Interviewer: The target is a DUF424 family protein from Fervidicoccus fontis: MECKGFSLKVFYNERRKFVLVCDFELLGKKFVEGHYILDVSREYYEGECANEEEVAVQIKDADYVSLIGDQSVKLGINEGLVHKDAIVKVQGVPFAIFINTLT

The starting nanobody, numbered sequentially along its chain, is: QVQLVESGGGLVRPGGSLRLSCAASGSISLIYLMGWYRQAPGKQRELVARIFIGGSTDYADSVKGRFTISRDNAKNAVYLQMNSLKPEDTAVYYCNAEIQNRPGEDYWGQGTQVTVSS

Designer: All structures and outcomes here come from a structure prediction model and are untested by experiment.

Interviewer: The first mutant is S29V, in the binder's CDR1, where serine only grazes target I37 and D39. What happens?

Designer: The predicted effect is strongly negative, and the model finds no reliable binding arrangement. Serine's light contacts hardly explain that, though branched valine might distort the loop.

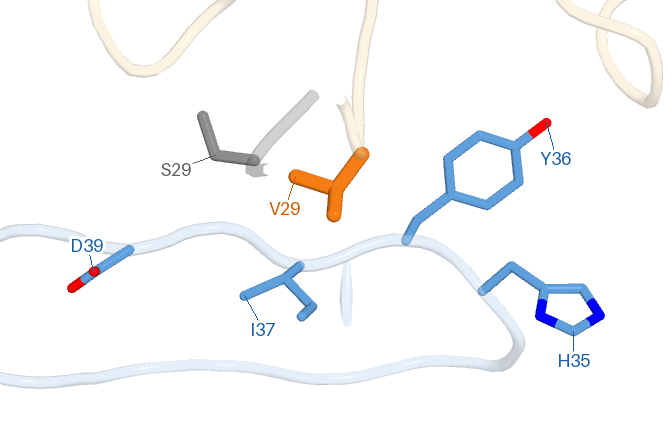
S29V beside target H35, Y36, I37 and D39, with the old side chain gray, the new one orange and target residues blue. In every panel, a dashed line is a polar contact in that particular model; a bond that most other predictions lack is treated as absent in the text.

Interviewer: What about R50K in CDR2? The arginine brushes target T101.

Designer: It is predicted to be harmless, and the starting sequence remains the working design. Lysine brushes target I99 instead. Both side chains are long and positive, which probably makes them interchangeable here.

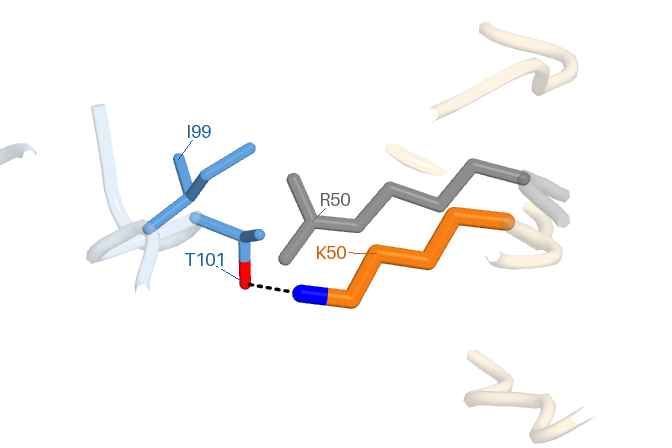
R50K with target I99 and T101.

Interviewer: In CDR3, R102 rests against Y44 in a target helix. How does R102F fare?

Designer: It comes out far behind in the prediction, with no convincing placement on the target. A rigid ring may be a poor replacement for a flexible, positive side chain.

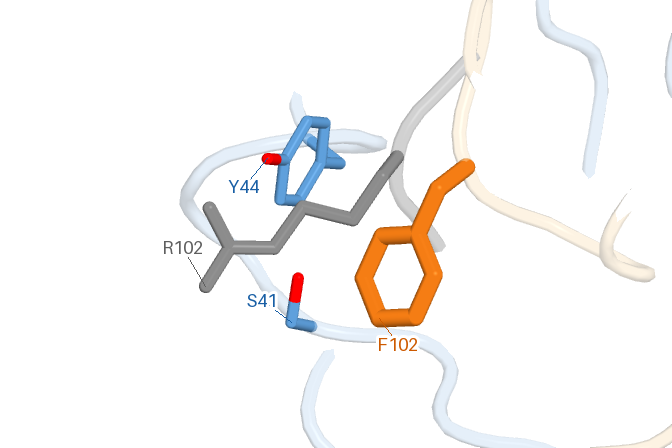
R102F with target S41 and Y44.

Interviewer: And R102K, at that same contact with Y44?

Designer: The prediction is about level, so arginine stays. Lysine still lies against Y44, although binder P103 loses touch with target F11. A long chain ending in a positive charge can interact well with an aromatic ring, which may explain the tolerance.

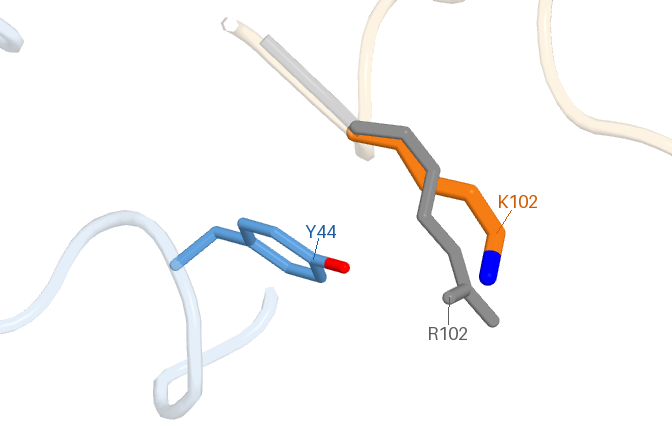
R102K with target Y44.

Interviewer: Next is L30I/N101L. In CDR1, L30 contacts target Y36, L38, V90 and F95, and its backbone hydrogen-bonds to that of I37. In CDR3, N101 touches and hydrogen-bonds to target D39.

Designer: This mutant is predicted to bind much more weakly, and its position is uncertain. Isoleucine branches closer to the backbone and may fit differently, while leucine's side chain cannot hydrogen-bond to D39. Either could be responsible.

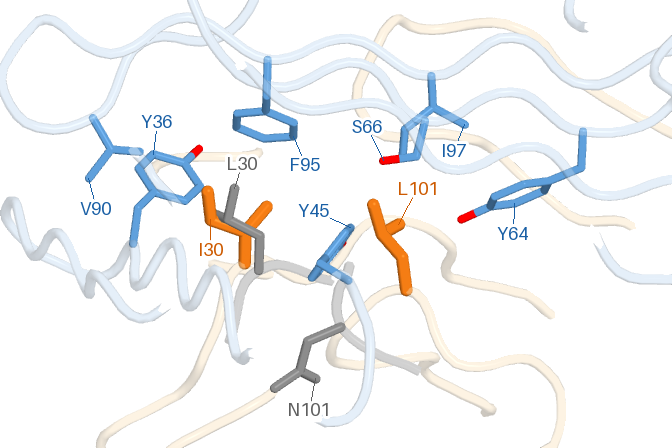
L30I/N101L with target Y36, Y45, Y64, S66, V90, F95 and I97.

Interviewer: What if the asparagine bonded to D39 changes alone, as N101R?

Designer: The predicted effect is neutral, and the substitution is not kept. Arginine touches D39 without the hydrogen bond, while binder P103 gains target Y45 and loses F11. Attraction to the negative aspartate may make up for the missing bond.

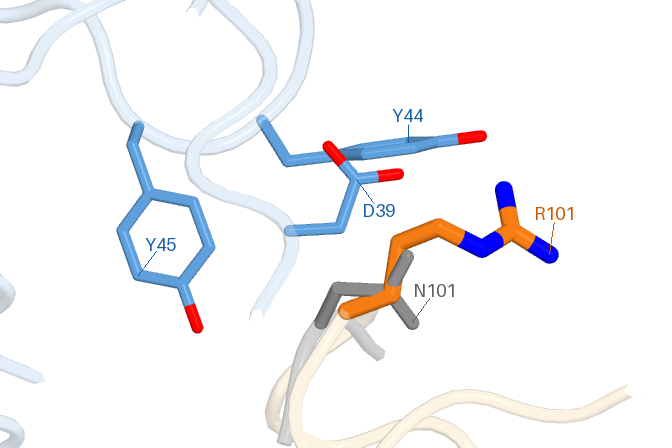
N101R with target D39, Y44 and Y45.

Interviewer: Now Y32Q/G54S. In CDR1, Y32 hydrogen-bonds to target Y64 and lies against it, F95, I97 and I99, all on strands. G54 in CDR2 just reaches target V88.

Designer: The pair comes out ahead in the prediction and becomes the working design. Glutamine keeps the Y64 bond and the F95 and I97 contacts, and serine meets target A86. Binder F52 gains target I97, while I53 loses V88 and P103 loses F11. Slimmer glutamine may let CDR2 settle differently, but the credit cannot be divided.

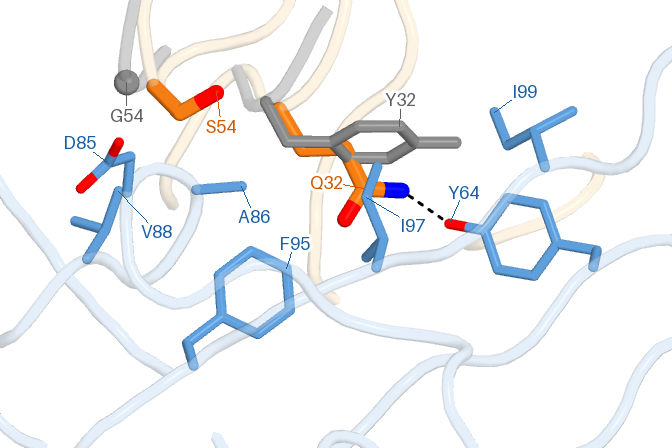
Y32Q/G54S with target Y64, D85, A86, V88, F95, I97 and I99.

Interviewer: How about L30Y/P103W? L30 now contacts target Y36, I37, L38 and F95, with its backbone bond intact. P103 in CDR3 sits against target L20, Y44 and Y64.

Designer: Together they are predicted to be very harmful, leaving no dependable complex. Both put large rings where smaller residues already fit, so crowding is plausible, as is a change in loop shape without proline.

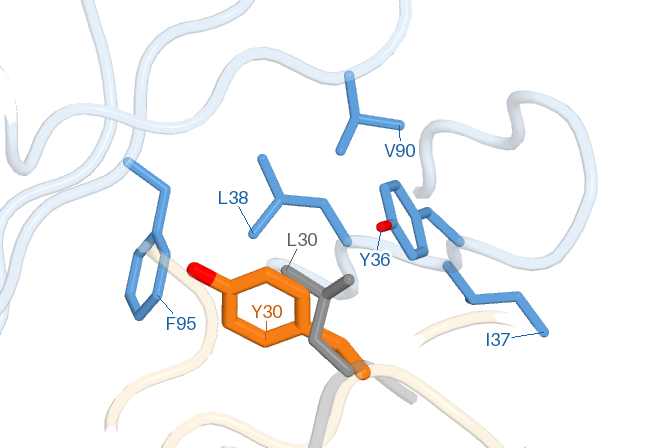
L30Y with target Y36, I37, L38, V90 and F95, with the mutant overlaid on the earlier design's pose.

Interviewer: Binder L33 in CDR1 makes only a glancing contact with target I99. What does L33R do?

Designer: Predicted binding is much weaker, and the model cannot place the nanobody confidently. A charge may be unwelcome beside that hydrophobic residue, or leucine may support the binder's own structure.

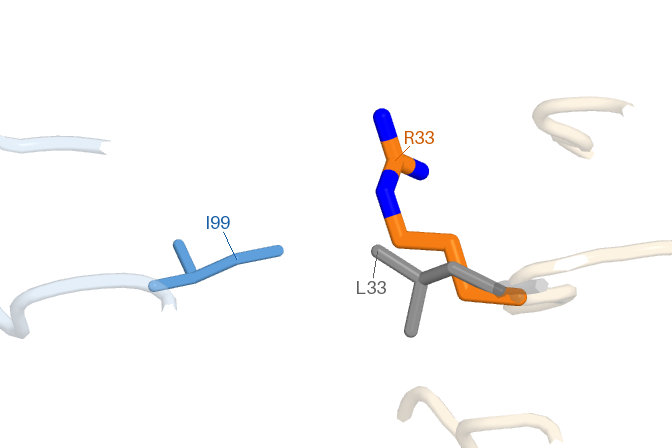
L33R with target I99, with the mutant overlaid on the earlier design's pose.

Interviewer: Then S56T/G104R. S56 in CDR2 skims target A86, and the backbone of G104 in CDR3 hydrogen-bonds to target N13.

Designer: The predicted effect is strongly negative, with no settled binding mode. Glycine allows backbone shapes that arginine resists, so the bond to N13 might depend on it, though threonine could also contribute.

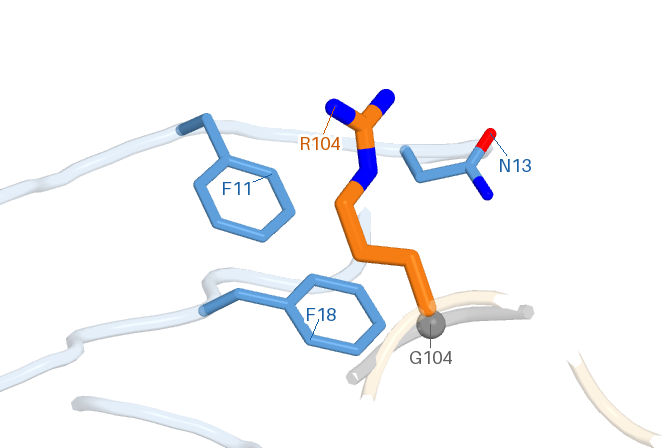
G104R with target F11, N13 and F18.

Interviewer: What of I28T in CDR1, where isoleucine has only a faint contact with target I37?

Designer: It is predicted to be helpful and joins the working design. Threonine's contact with I37 is just as faint, so the interface offers no explanation. A polar side chain may simply suit this peripheral position.

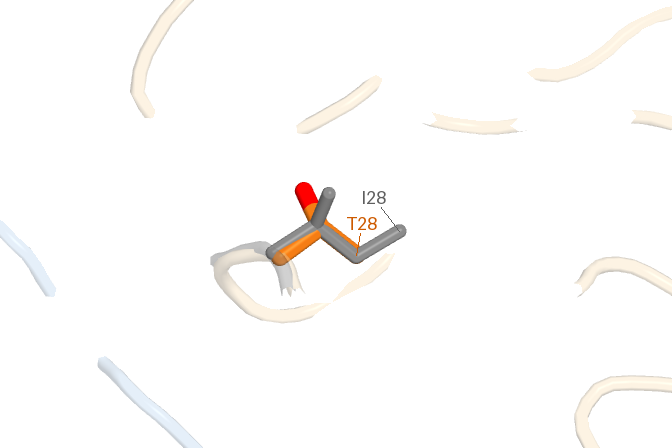
I28T, with no target residue close enough to be drawn.

Interviewer: E105 in CDR3 hydrogen-bonds to target Y44. How does E105L do?

Designer: It falls far behind in the prediction, and no clear pose emerges. Leucine's side chain cannot accept a hydrogen bond from tyrosine's hydroxyl, so the glutamate probably helps secure the loop against the helix.

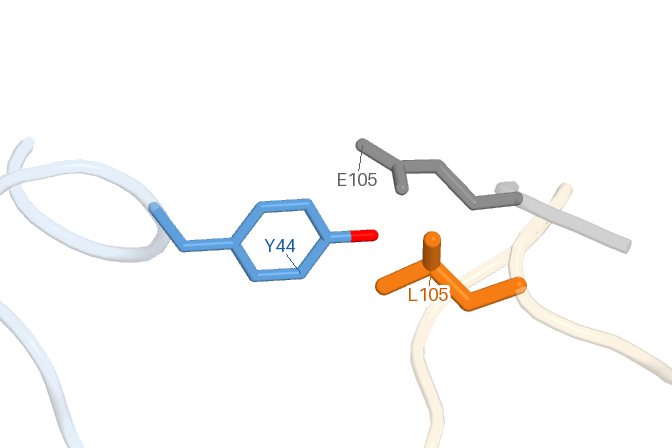
E105L with target Y44.

Interviewer: And N101G, replacing the asparagine that touches and bonds to target D39?

Designer: That mutant is predicted to bind more weakly. Glycine only grazes D39 and Y44, and binder L30 loses target F95. Since arginine is tolerated, the position seems to need a side chain that engages D39, though not necessarily by a hydrogen bond.

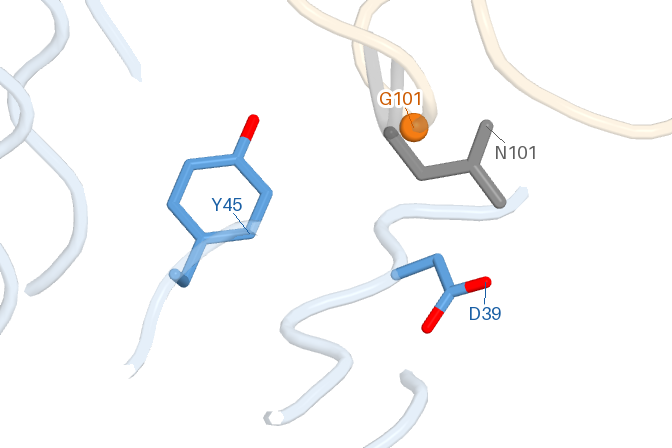
N101G with target D39 and Y45.

Interviewer: Consider Q32Y/F52D. Q32 bonds to target Y64 and contacts F95 and I97, while F52 in CDR2 covers target I97 and I99.

Designer: The combination is predicted to be very harmful. Tyrosine keeps those contacts and also presses on Y64, but aspartate makes no lasting contact. Binder L33 gains target I99, and E98 no longer rests on Y64. I suspect the swap of a ring for a charge over hydrophobic isoleucines, although neither substitution is isolated.

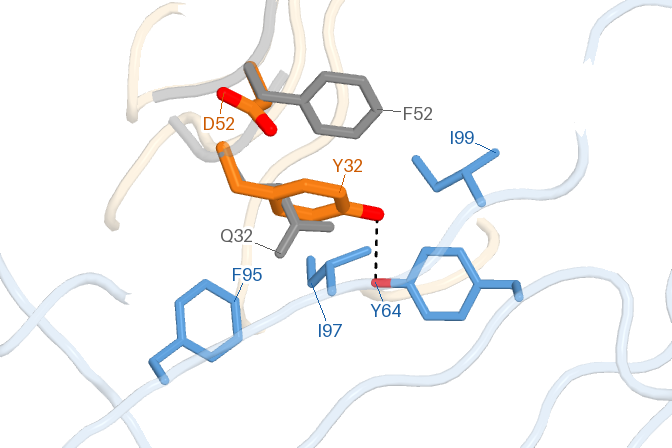
Q32Y/F52D with target Y64, F95, I97 and I99.

Interviewer: Back at the arginine lying against target Y44, what does R102Y give?

Designer: A large negative effect in the prediction. Tyrosine still meets Y44, and binder Q100 gains contact with Y45, but E105 loses its Y44 bond and I53 loses target Y36. With both aromatic replacements far behind and lysine level, this position appears to prefer flexibility and positive charge.

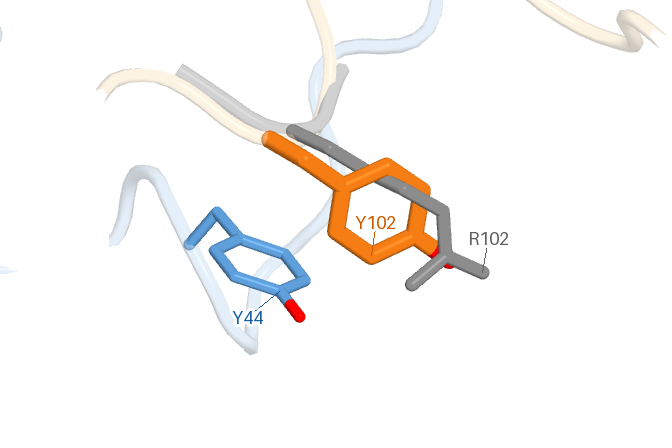
R102Y with target Y44.

Interviewer: E98 in CDR3 touches and hydrogen-bonds to target Y64. What about E98Y?

Designer: It comes out behind in the prediction. Tyrosine contacts target Y64 and I99 but lacks the bond. Binder S54 gains a bond to the target's D85 backbone, and P103 reaches Y45. However, L30 loses its backbone bond to I37, Q32 its bond to Y64, and F52 its contact with target I99. The ring probably shifts the surrounding interface.

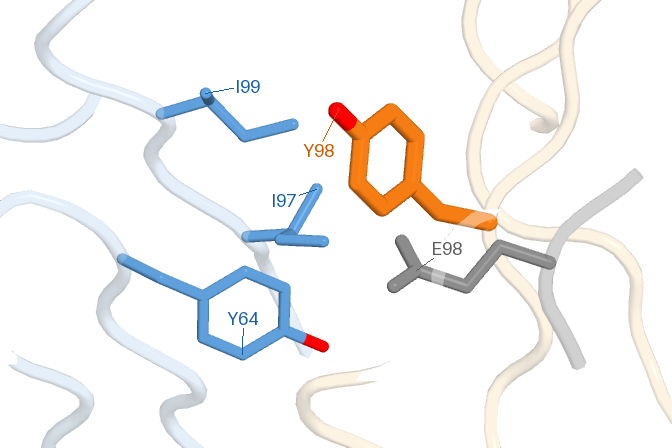
E98Y with target Y64, I97 and I99.

Interviewer: The binder's own I99, in CDR3, has no consistent contact with the target. What happens with I99E?

Designer: The mutant is predicted to bind more tightly and becomes the working design. Glutamate makes no consistent contact either, so the cause is unclear, though it might influence the loop's shape.

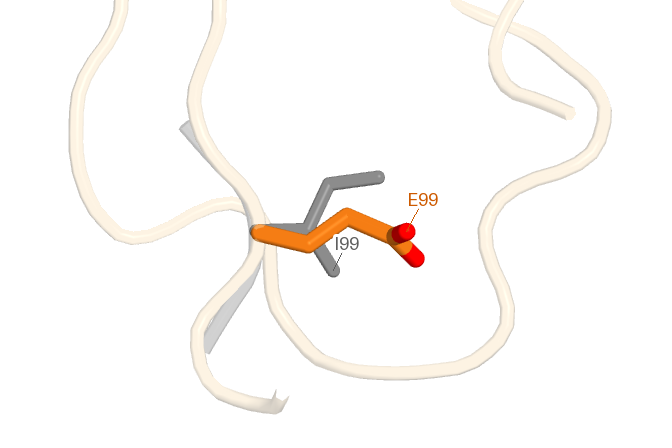
Binder I99E, with no target residue near enough to be drawn.

Interviewer: And Q100H/R102L in CDR3? Q100 contacts target L38, D39 and F95, hydrogen-bonds to the D39 backbone, and bonds to Y45 through both side chain and backbone. R102 lies against Y44.

Designer: The predicted effect is strongly negative, with no trustworthy pose. Histidine may be unable to reproduce glutamine's bonds, and leucine removes the positive charge beside Y44. Their separate effects are unknown.

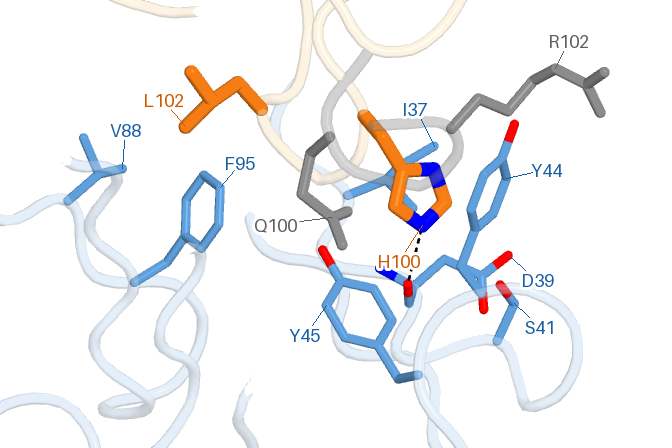
Q100H/R102L with target I37, D39, S41, Y44, Y45, V88 and F95.

Interviewer: Which design is best overall?

Designer: The one carrying I28T/Y32Q/G54S/I99E, which comes out far ahead of the start and has a confidently predicted interface: QVQLVESGGGLVRPGGSLRLSCAASGSTSLIQLMGWYRQAPGKQRELVARIFISGSTDYADSVKGRFTISRDNAKNAVYLQMNSLKPEDTAVYYCNAEEQNRPGEDYWGQGTQVTVSS

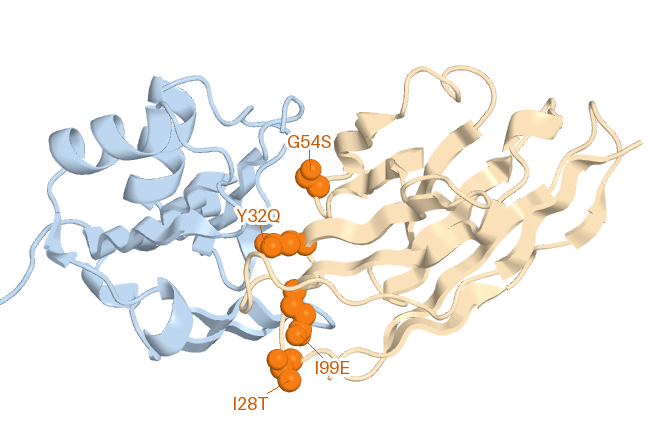
The final complex, with the target pale blue, the binder pale orange and side chains that differ from the start as orange spheres.

Interviewer: What does this target want from a binder?

Designer: The predictions favor hydrophobic contacts on its strands, supported by well-placed hydrogen bonds. Binder L30 meets F95 and bonds to the I37 backbone, F52 covers target I97 and I99, and Q32 and E98 bond to Y64. Binder I53 and framework N73 meet Y36, while S54 reaches A86.

Around target D39, Y44 and Y45, they favor glutamine at binder position 100, asparagine or arginine at 101, arginine or lysine at 102, compact proline at 103 and glutamate at 105. Polar residues also do well at binder positions 28 and 99, despite little or no contact.

They argue against aromatic rings at binder positions 98 and 102, valine at 29, arginine at 33, glycine at 101 and leucine at 105. Changes at 30, 52, 56, 100, 103 and 104 fall behind only in pairs, so keeping those residues is a more tentative preference.